# Fitting a minibinder to a bacterial cyclase domain

How does a small protein hold on to a surface that is part grease and part bare backbone? Leucines and aromatic rings call for nonpolar partners, while an exposed strand needs hydrogen bonds in the right geometry. That was the problem posed by our target, a bacterial adenylate/guanylate cyclase domain-containing protein. Every structure and binding effect we will discuss was computed, and none was measured.

Here is the target: MVPLSVLFADVRGYTSLTEGISPAEVPALMNRFYASASAALLSAEGLLGQVEGDNVMGLFVPGLAGKDYPRKAVEGARALLRSIGYGGDEVVWLEIGLGIATGEEFVGNVGGGGYKDFTALGDVTNTAARLTAQAAAGEILIDAETYAVVAEDYPDAERRELELKGKSALVEAFVIRSV

And here is the starting 65-residue binder: MDLEEIYRLLKELAKDGAIVTLVVDEDGDDAYFRIRPAGSDDPANDIYIPLTKEDLEELLDIGSR

Folding the sequences together gives this model.
């Protein structure tokens, strides 16, 4: 079990967006998104996972980000939003929502495979993905474990109770925006 | 270069517009950083830096136990 924070960033309204531009423009837009995510996440001492489609996954571990890795995940998410134009005078060129969860997750061989399954089997990864699905454009939803680390930086963060797929109890989340 | 030096270079490349990803091959033992140069949309231009199992374990902080 390895302590980590998992970040997802998903494009909001992807179908409507791609209907409004030529099919030839979609790869360029997505590559711009991936480049922005790469720059933002690595600048915060994180890692970007394999990119495909309309989302990206980030990983923040103590070995790179230090003991403050949950704060680094929030910083990376905010940097990504700013690079897209949120919180500034710039036009927002892509609508994204983000989710972050923190905890311990199994990393290593499962059933004789490589490291391919470490993110697919973890509750932290699943929680981050489900939070991301609930995030409106320009929102970063973080779980309570992540908020416990950053609370002094975001004392006025909006608290939400969310009904997440596959869970019977409401899950506490906190909302952070780029500014 | 050791892993720390490699990561430092990757951060500079990403700052300059490269797409840097960690890739773990699900069918084998292979892991690598994949670098798409800034402004490239051609996969043939991608650069791969292979990671040893030791490198990947250090990266994921497994050795800190």
């Amino acid at each position: 079990m390895v302590p980590l924070s998992v970040l997802f960033a998903d494009v909001r309204g992807y179908t409507s967006l791609t209907e409004g531009i030529s099919p030839a423009e979609v790869p360029a837009l997505m590559n711009r998104f991936y480049a922005s995510a790469s720059a933002a996440l690595l600048s915060a001492e994180g890692l970007l996972g394999q990119v495909e489609g309309d989302n990206v996954m980030g990983l923040f571990v103590p070995g790179l980000a230090g003991k403050d890795y949950p704060r680094k995940a929030v910083e990376g998410a905010r940097a990504l939003l700013r690079s897209i134009g949120y919180g500034g005078d710039e036009v927002v060129w892509l609508e994204i929502g983000l989710g972050i969860a923190t905890g311990e997750e199994f990393v290593g061989n499962v059933g004789g495979g490589g490291y391919k399954d470490f993110t697919a089997l973890g509750d932290v990864t699943n929680t981050a993905a489900r939070l991301t699905a609930q995030a409106a454009a320009g929102e970063i939803l973080i779980d309570a474990e992540t908020y416990a680390v950053v609370a002094e930086d975001y004392p006025d963060a909006e608290r939400r109770e969310l009904e997440l797929k596959g869970k019977s109890a409401l899950v506490e989340a906190f909302v952070i925006r780029s500014v | 270069m050791d892993l720390e030096e490699i990561y430092r270079l990757l951060k500079e490349l990403a700052k300059d517009g490269a797409i840097v990803t960690l890739v773990v091959d699900e069918d084998g033992d292979d892991a690598y950083f994949r670098i798409r140069p800034a402004g490239s949309d051609d996969p043939a231009n991608d650069i791969y830096i292979p990671l040893t199992k030791e490198d990947l374990e250090e990266l994921l902080d497994i050795g800190s136990r």

In the starting model, the binder's first helix lay against target Ser38, Leu42 and Glu45, its first strand paired with target Leu48, and its tail reached target Val2 and Tyr115. A script chose the swaps, and each trial was compared with the parent, the best design up to that point.

## Gly17Trp/Arg65Trp

We began with two binder loop positions. Gly17 grazed target Ala35, and the terminal Arg65 had no steady partner. Putting tryptophan at both was predicted to be severely deleterious, and no reliable pose emerged. The turn at 17 may have needed glycine's flexibility or small size, although either swap could have been responsible.

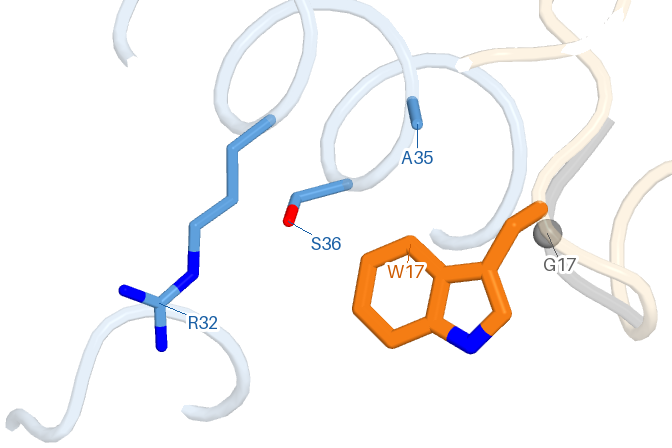
Gly17Trp near target Arg32, Ala35 and Ser36, with the old side chain gray, the new one orange and target residues blue, as in all the close-ups. Throughout, dashed lines are the polar contacts of just the one model drawn; a bond that most other predictions lack is treated as absent in the text.

## Lys11Arg/Thr21Ile

In the binder's first helix, Lys11 leaned on target Leu42 and formed a salt bridge with Glu45. Thr21, in the first strand, rested on target Leu48 and Gly49. The pair was predicted to be neutral, so the parent stayed. Arg11 touched target Leu42 and Ser43 without the salt bridge, while Ile21 met Leu48 and Val51. Apparently that ion pair was dispensable, unless the extra nonpolar packing paid for its loss.

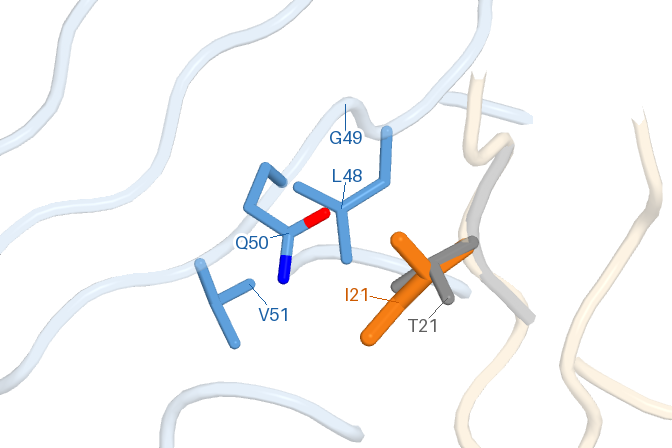
Thr21Ile beside target Leu48, Gly49, Gln50 and Val51.

## Ala14Leu/Thr21Tyr

Next, binder Thr21, over target Leu48 and Gly49, was changed along with Ala14, which sat on target Ser38. This design was far inferior by the score and could not be placed with confidence. Both swaps added bulk where the chains lay close, so crowding at either site was a plausible cause.

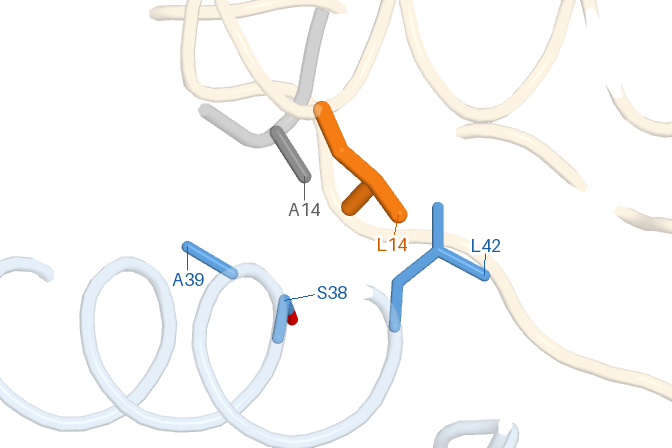
Ala14Leu with target Ser38, Ala39 and Leu42.

## Leu10Phe/Ile62Gln

Binder Leu10 only brushed target Leu42 from the first helix, whereas Ile62 in the tail nestled against target Val2 and Tyr115. The prediction was deleterious. Phe10 did settle onto Leu42, and binder Ala14 moved from target Ser38 to Ala39, but Gln62 merely skimmed target Pro62. Giving up a hydrophobic anchor for a polar amide probably cost more than the ring returned.

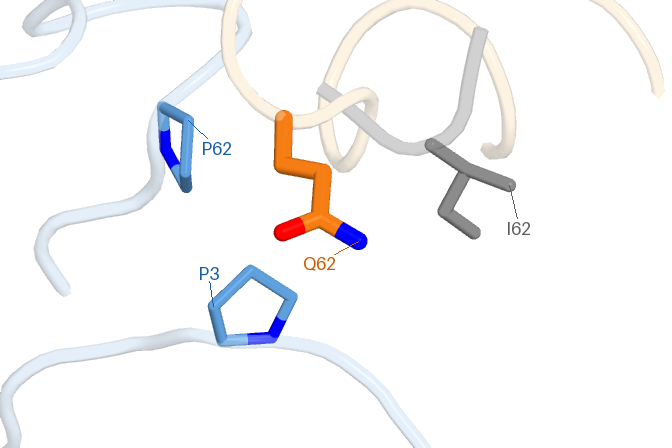
Ile62Gln near target Pro3 and Pro62, with the old binder laid onto the new pose.

## Val24Ile/Asp41Leu

Val24, in the binder's first strand, had no lasting contact, and Asp41, in a loop, hardly reached target Asn31. The result was superior by the score and became the parent. Ile24 now packed against target Tyr115, Leu41 lay on Asn31, and binder Ser40 gained a backbone hydrogen bond to Asn31. One extra carbon seemed to bring position 24 within reach of the ring, but the two swaps must share the credit.

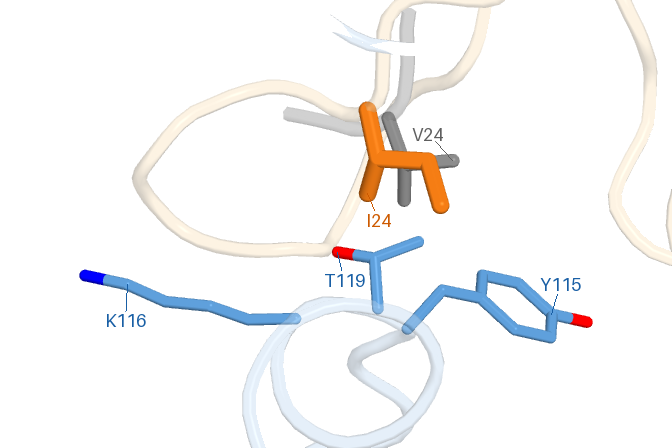
Val24Ile with target Tyr115, Lys116 and Thr119.

## Tyr7Leu/Leu56Phe

Binder Tyr7 spread from the first helix across target Leu42, Glu45, Leu47 and Leu64 and hydrogen-bonded to the backbone of Gly46. Leu56, in the second helix, touched target Tyr115. These swaps were predicted to be deleterious. Leu7 kept only Leu64, and Phe56 turned to target Phe118. The likelier loss was the tyrosine, since leucine offers neither a broad ring nor a hydroxyl.

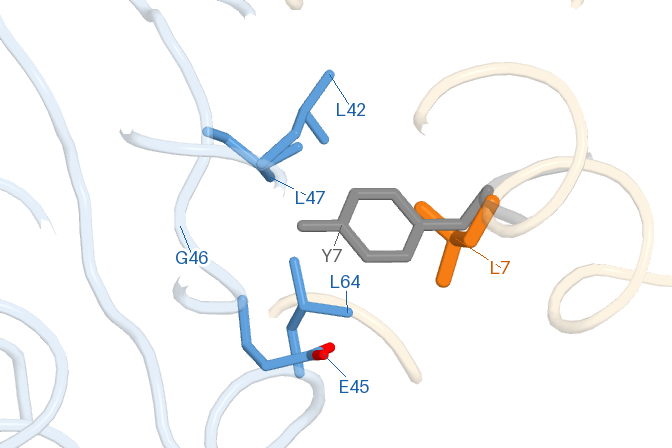
Tyr7Leu among target Leu42, Glu45, Gly46, Leu47 and Leu64.

## Lys15Asn/Leu22Gly

At the end of the binder's first helix, Lys15 had slight contact with target Ala39, while strand residue Leu22 paired backbone to backbone with target Leu48. By the score, the variant fell far below the parent. Asn15 still grazed Ala39, and Gly22 kept the pairing and even added one with target Phe118. However, binder Ile24 and Leu56 both left target Tyr115. Glycine may have loosened the strand and removed support for its neighbors.

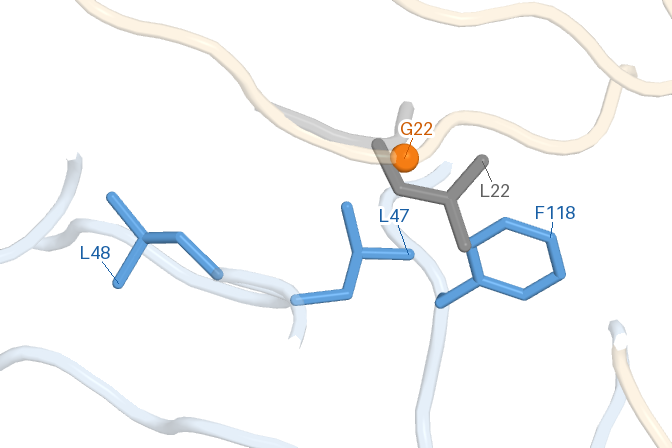
Leu22Gly beside target Leu47, Leu48 and Phe118.

## Arg36His/Glu57Tyr

Arg36, in the binder's second strand, just reached target Asn31. Glu57, in the second helix, both packed against and hydrogen-bonded to target Tyr115. Replacing them was predicted to be deleterious. Neither new residue found a steady partner, and binder Ser40 and Leu41 let go of Asn31. A rigid ring at 57 presumably could not reproduce the flexible carboxylate's fit.

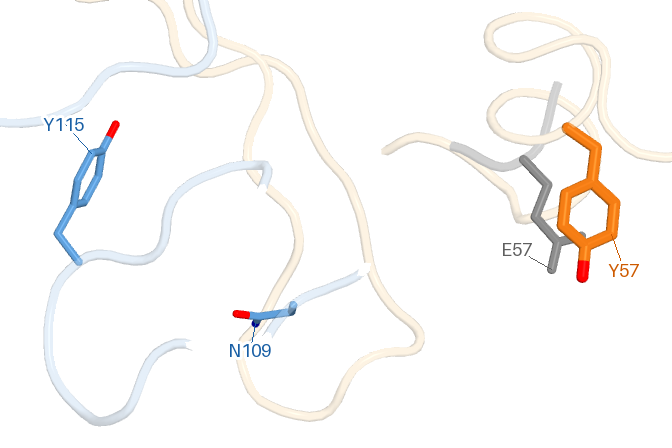
Glu57Tyr near target Asn109 and Tyr115.

## Lys11Asn/Leu60Met

We returned to binder Lys11, with its target partners Leu42 and Glu45, this time alongside Leu60, which touched target Phe118 from the second helix. The design was inferior by the score. Asn11 retained Leu42 without the salt bridge, Met60 stayed on Phe118, and binder Ile24 slipped off target Tyr115. Since arginine had also dropped that bridge at no net cost, asparagine's short reach and weak helix preference offered a better explanation, though methionine may have contributed.

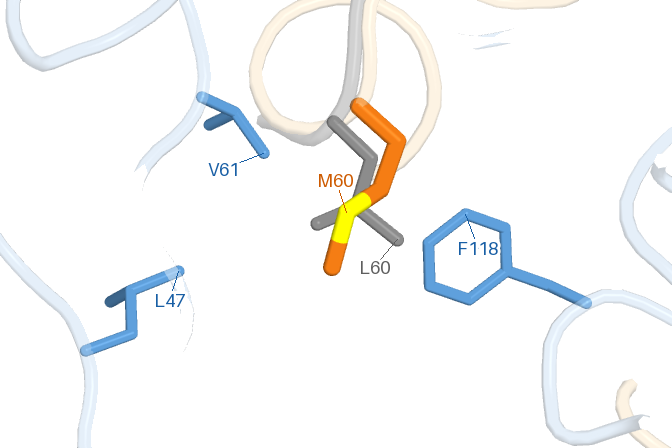
Leu60Met with target Leu47, Val61 and Phe118.

## Ala14Gln/Asp29Pro

Binder Ala14 now sat against both Ser38 and Leu42 of the target, and Asp29, in the second strand, made no consistent contact. The predicted effect was strongly deleterious, with no trustworthy pose. Glutamine echoed the earlier leucine at 14, suggesting little room there, but proline could equally have distorted the strand.

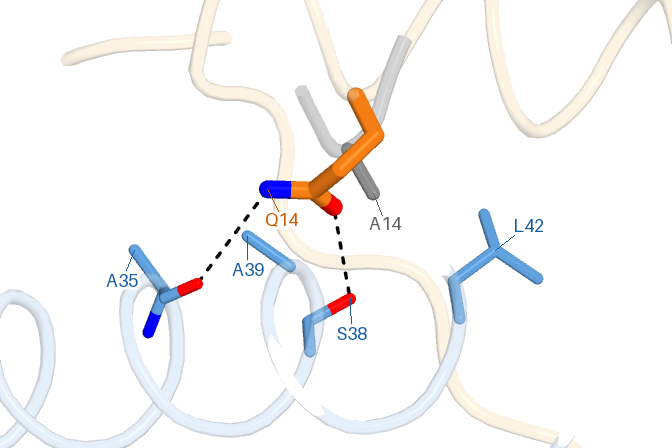
Ala14Gln facing target Ala35, Ser38, Ala39 and Leu42.

## Gly28Leu/Arg34Phe

In a binder loop, Gly28 shared a backbone hydrogen bond with target Tyr115, while Arg34, in the second strand, grazed target Val51. This pair was predicted to be beneficial, and it joined Ile24 and Leu41 in a new parent.

Curiously, neither new side chain touched the target steadily. Instead, binder Leu22 added backbone pairing with target Gln50, and binder Val23 packed against that residue. Binder Ser40 and Leu41 released target Asn31, and Phe33 eased off target Leu47. The benefit was probably indirect, perhaps a resettling of the binder's sheet that extended the pairing.

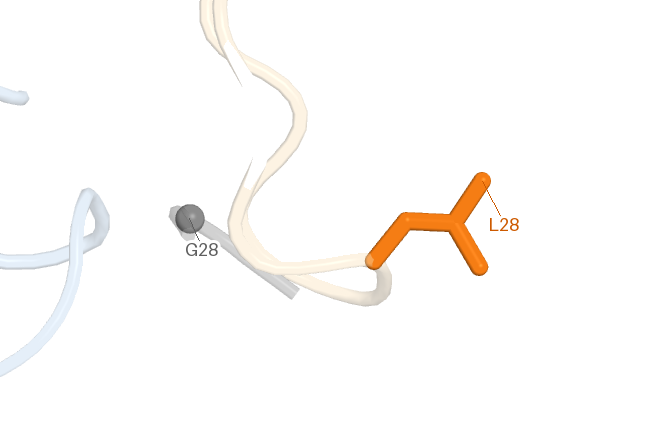
Gly28Leu, with the old binder laid onto the new pose and no target residue near enough to draw.

## Leu10Val/Leu22Phe

Binder Leu10 still only brushed target Leu42, and Leu22 paired with target Leu48 and Gln50. The score came out about level, leaving the parent in place. Val10 packed on Leu42, and Phe22 on target Leu47, keeping the Leu48 bond but losing Gln50. Binder Ile24 also lost target Tyr115. Gains and losses seemed to cancel, and the contrast with glycine suggested that position 22 needed hydrophobic bulk.

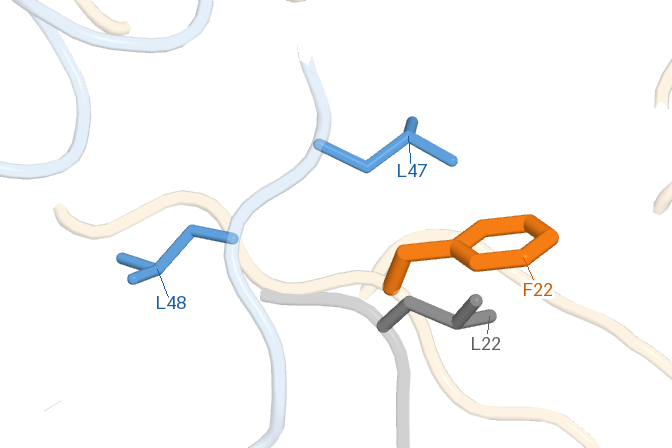
Leu22Phe beside target Leu47 and Leu48.

## Leu59Val/Ile62Gly

Leu59, in the binder's second helix, covered target Leu47 and Leu64, while Ile62 lay against target Val2, Val107 and Phe118. Trimming both was predicted to be deleterious. The pose shifted, Val59 only skimmed target Leu47, Val61 and Leu64, and Gly62 scarcely met Gly63. The Gln50 pairing vanished, as did binder Lys53's hold on target Tyr115. The smaller residues probably left these nonpolar patches underfilled.

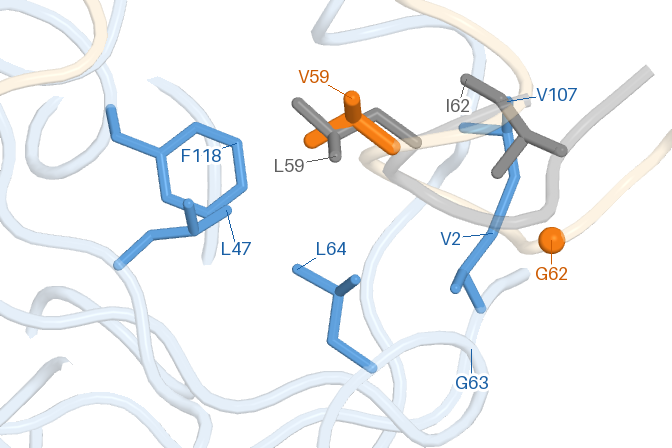
Leu59Val/Ile62Gly with target Val2, Leu47, Gly63, Leu64, Val107 and Phe118.

## Ile24Leu/Phe33Trp

In the binder's sheet, Ile24 touched target Tyr115 and Phe118, and Phe33 lightly met target Leu47. This variant proved inferior by the score. Leu24 kept only Phe118. Trp33 packed on Leu47, but binder Tyr7 lost that contact, and the hydrogen bonds from binder Leu22 to target Gln50 and binder Lys53 to target Tyr115 disappeared. Leucine may have suited the strand less than isoleucine, or the indole may have crowded its neighbors.

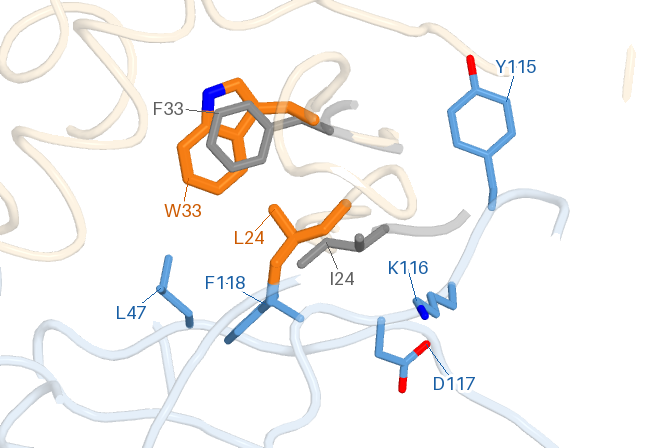
Ile24Leu/Phe33Trp with target Leu47, Tyr115, Lys116, Asp117 and Phe118.

## Arg36Phe/Leu59Ile

Binder Arg36 was again at the fringe of target Asn31, and Leu59 rested on target Leu47 and Leu64. The prediction was sharply deleterious. Phe36 had no stable partner, and Ile59 held only Leu64, while binder Phe33 took up Leu47. The Gln50 pairing was lost, along with binder Ile24's packing and Lys53's hydrogen bond at target Tyr115. Like valine, isoleucine branches next to the backbone, which may have suited this helix poorly. The contacts alone did not explain so large a drop.

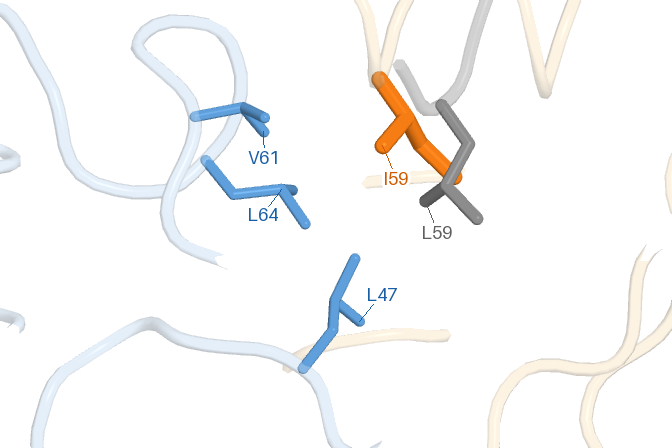
Leu59Ile with target Leu47, Val61 and Leu64.

## What this target wants

The best design carried Val24Ile/Gly28Leu/Arg34Phe/Asp41Leu. It was superior to the start by the score, and its interface was predicted with confidence.

Its sequence was: MDLEEIYRLLKELAKDGAIVTLVIDEDLDDAYFFIRPAGSLDPANDIYIPLTKEDLEELLDIGSR

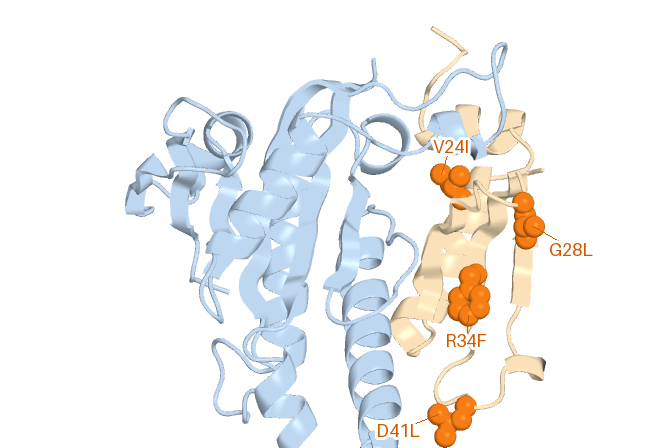
The whole final complex, with the target pale blue, the binder pale orange and the side chains that differ from the start as orange spheres.

Because swaps always came in pairs, advice on any single position remains an inference. The predictions favored a binder strand paired with target Leu48 and Gln50, with a compact, branched residue at 21 and a substantial hydrophobic one at 22. Along the binder's first helix, they favored tyrosine at 7 for packing and backbone hydrogen bonding, a long lysine or arginine at 11, and a small alanine at 14 against target Ser38 and Leu42.

On the nonpolar patches, they favored binder Leu59 over target Leu47 and Leu64, and Ile62 against target Val2, Val107 and Phe118. Target Tyr115 and Phe118 were best served by binder Ile24, Lys53 and Leu56, with Glu57 alongside. Binder Leu28, Phe34 and Leu41 belonged to beneficial pairs yet ended with no steady target contact.

The predictions argued against bulk at binder positions 14 and 17, tyrosine at 21, glycine at 22, rings at 36, valine or isoleucine at 59, and a polar or missing side chain at 62.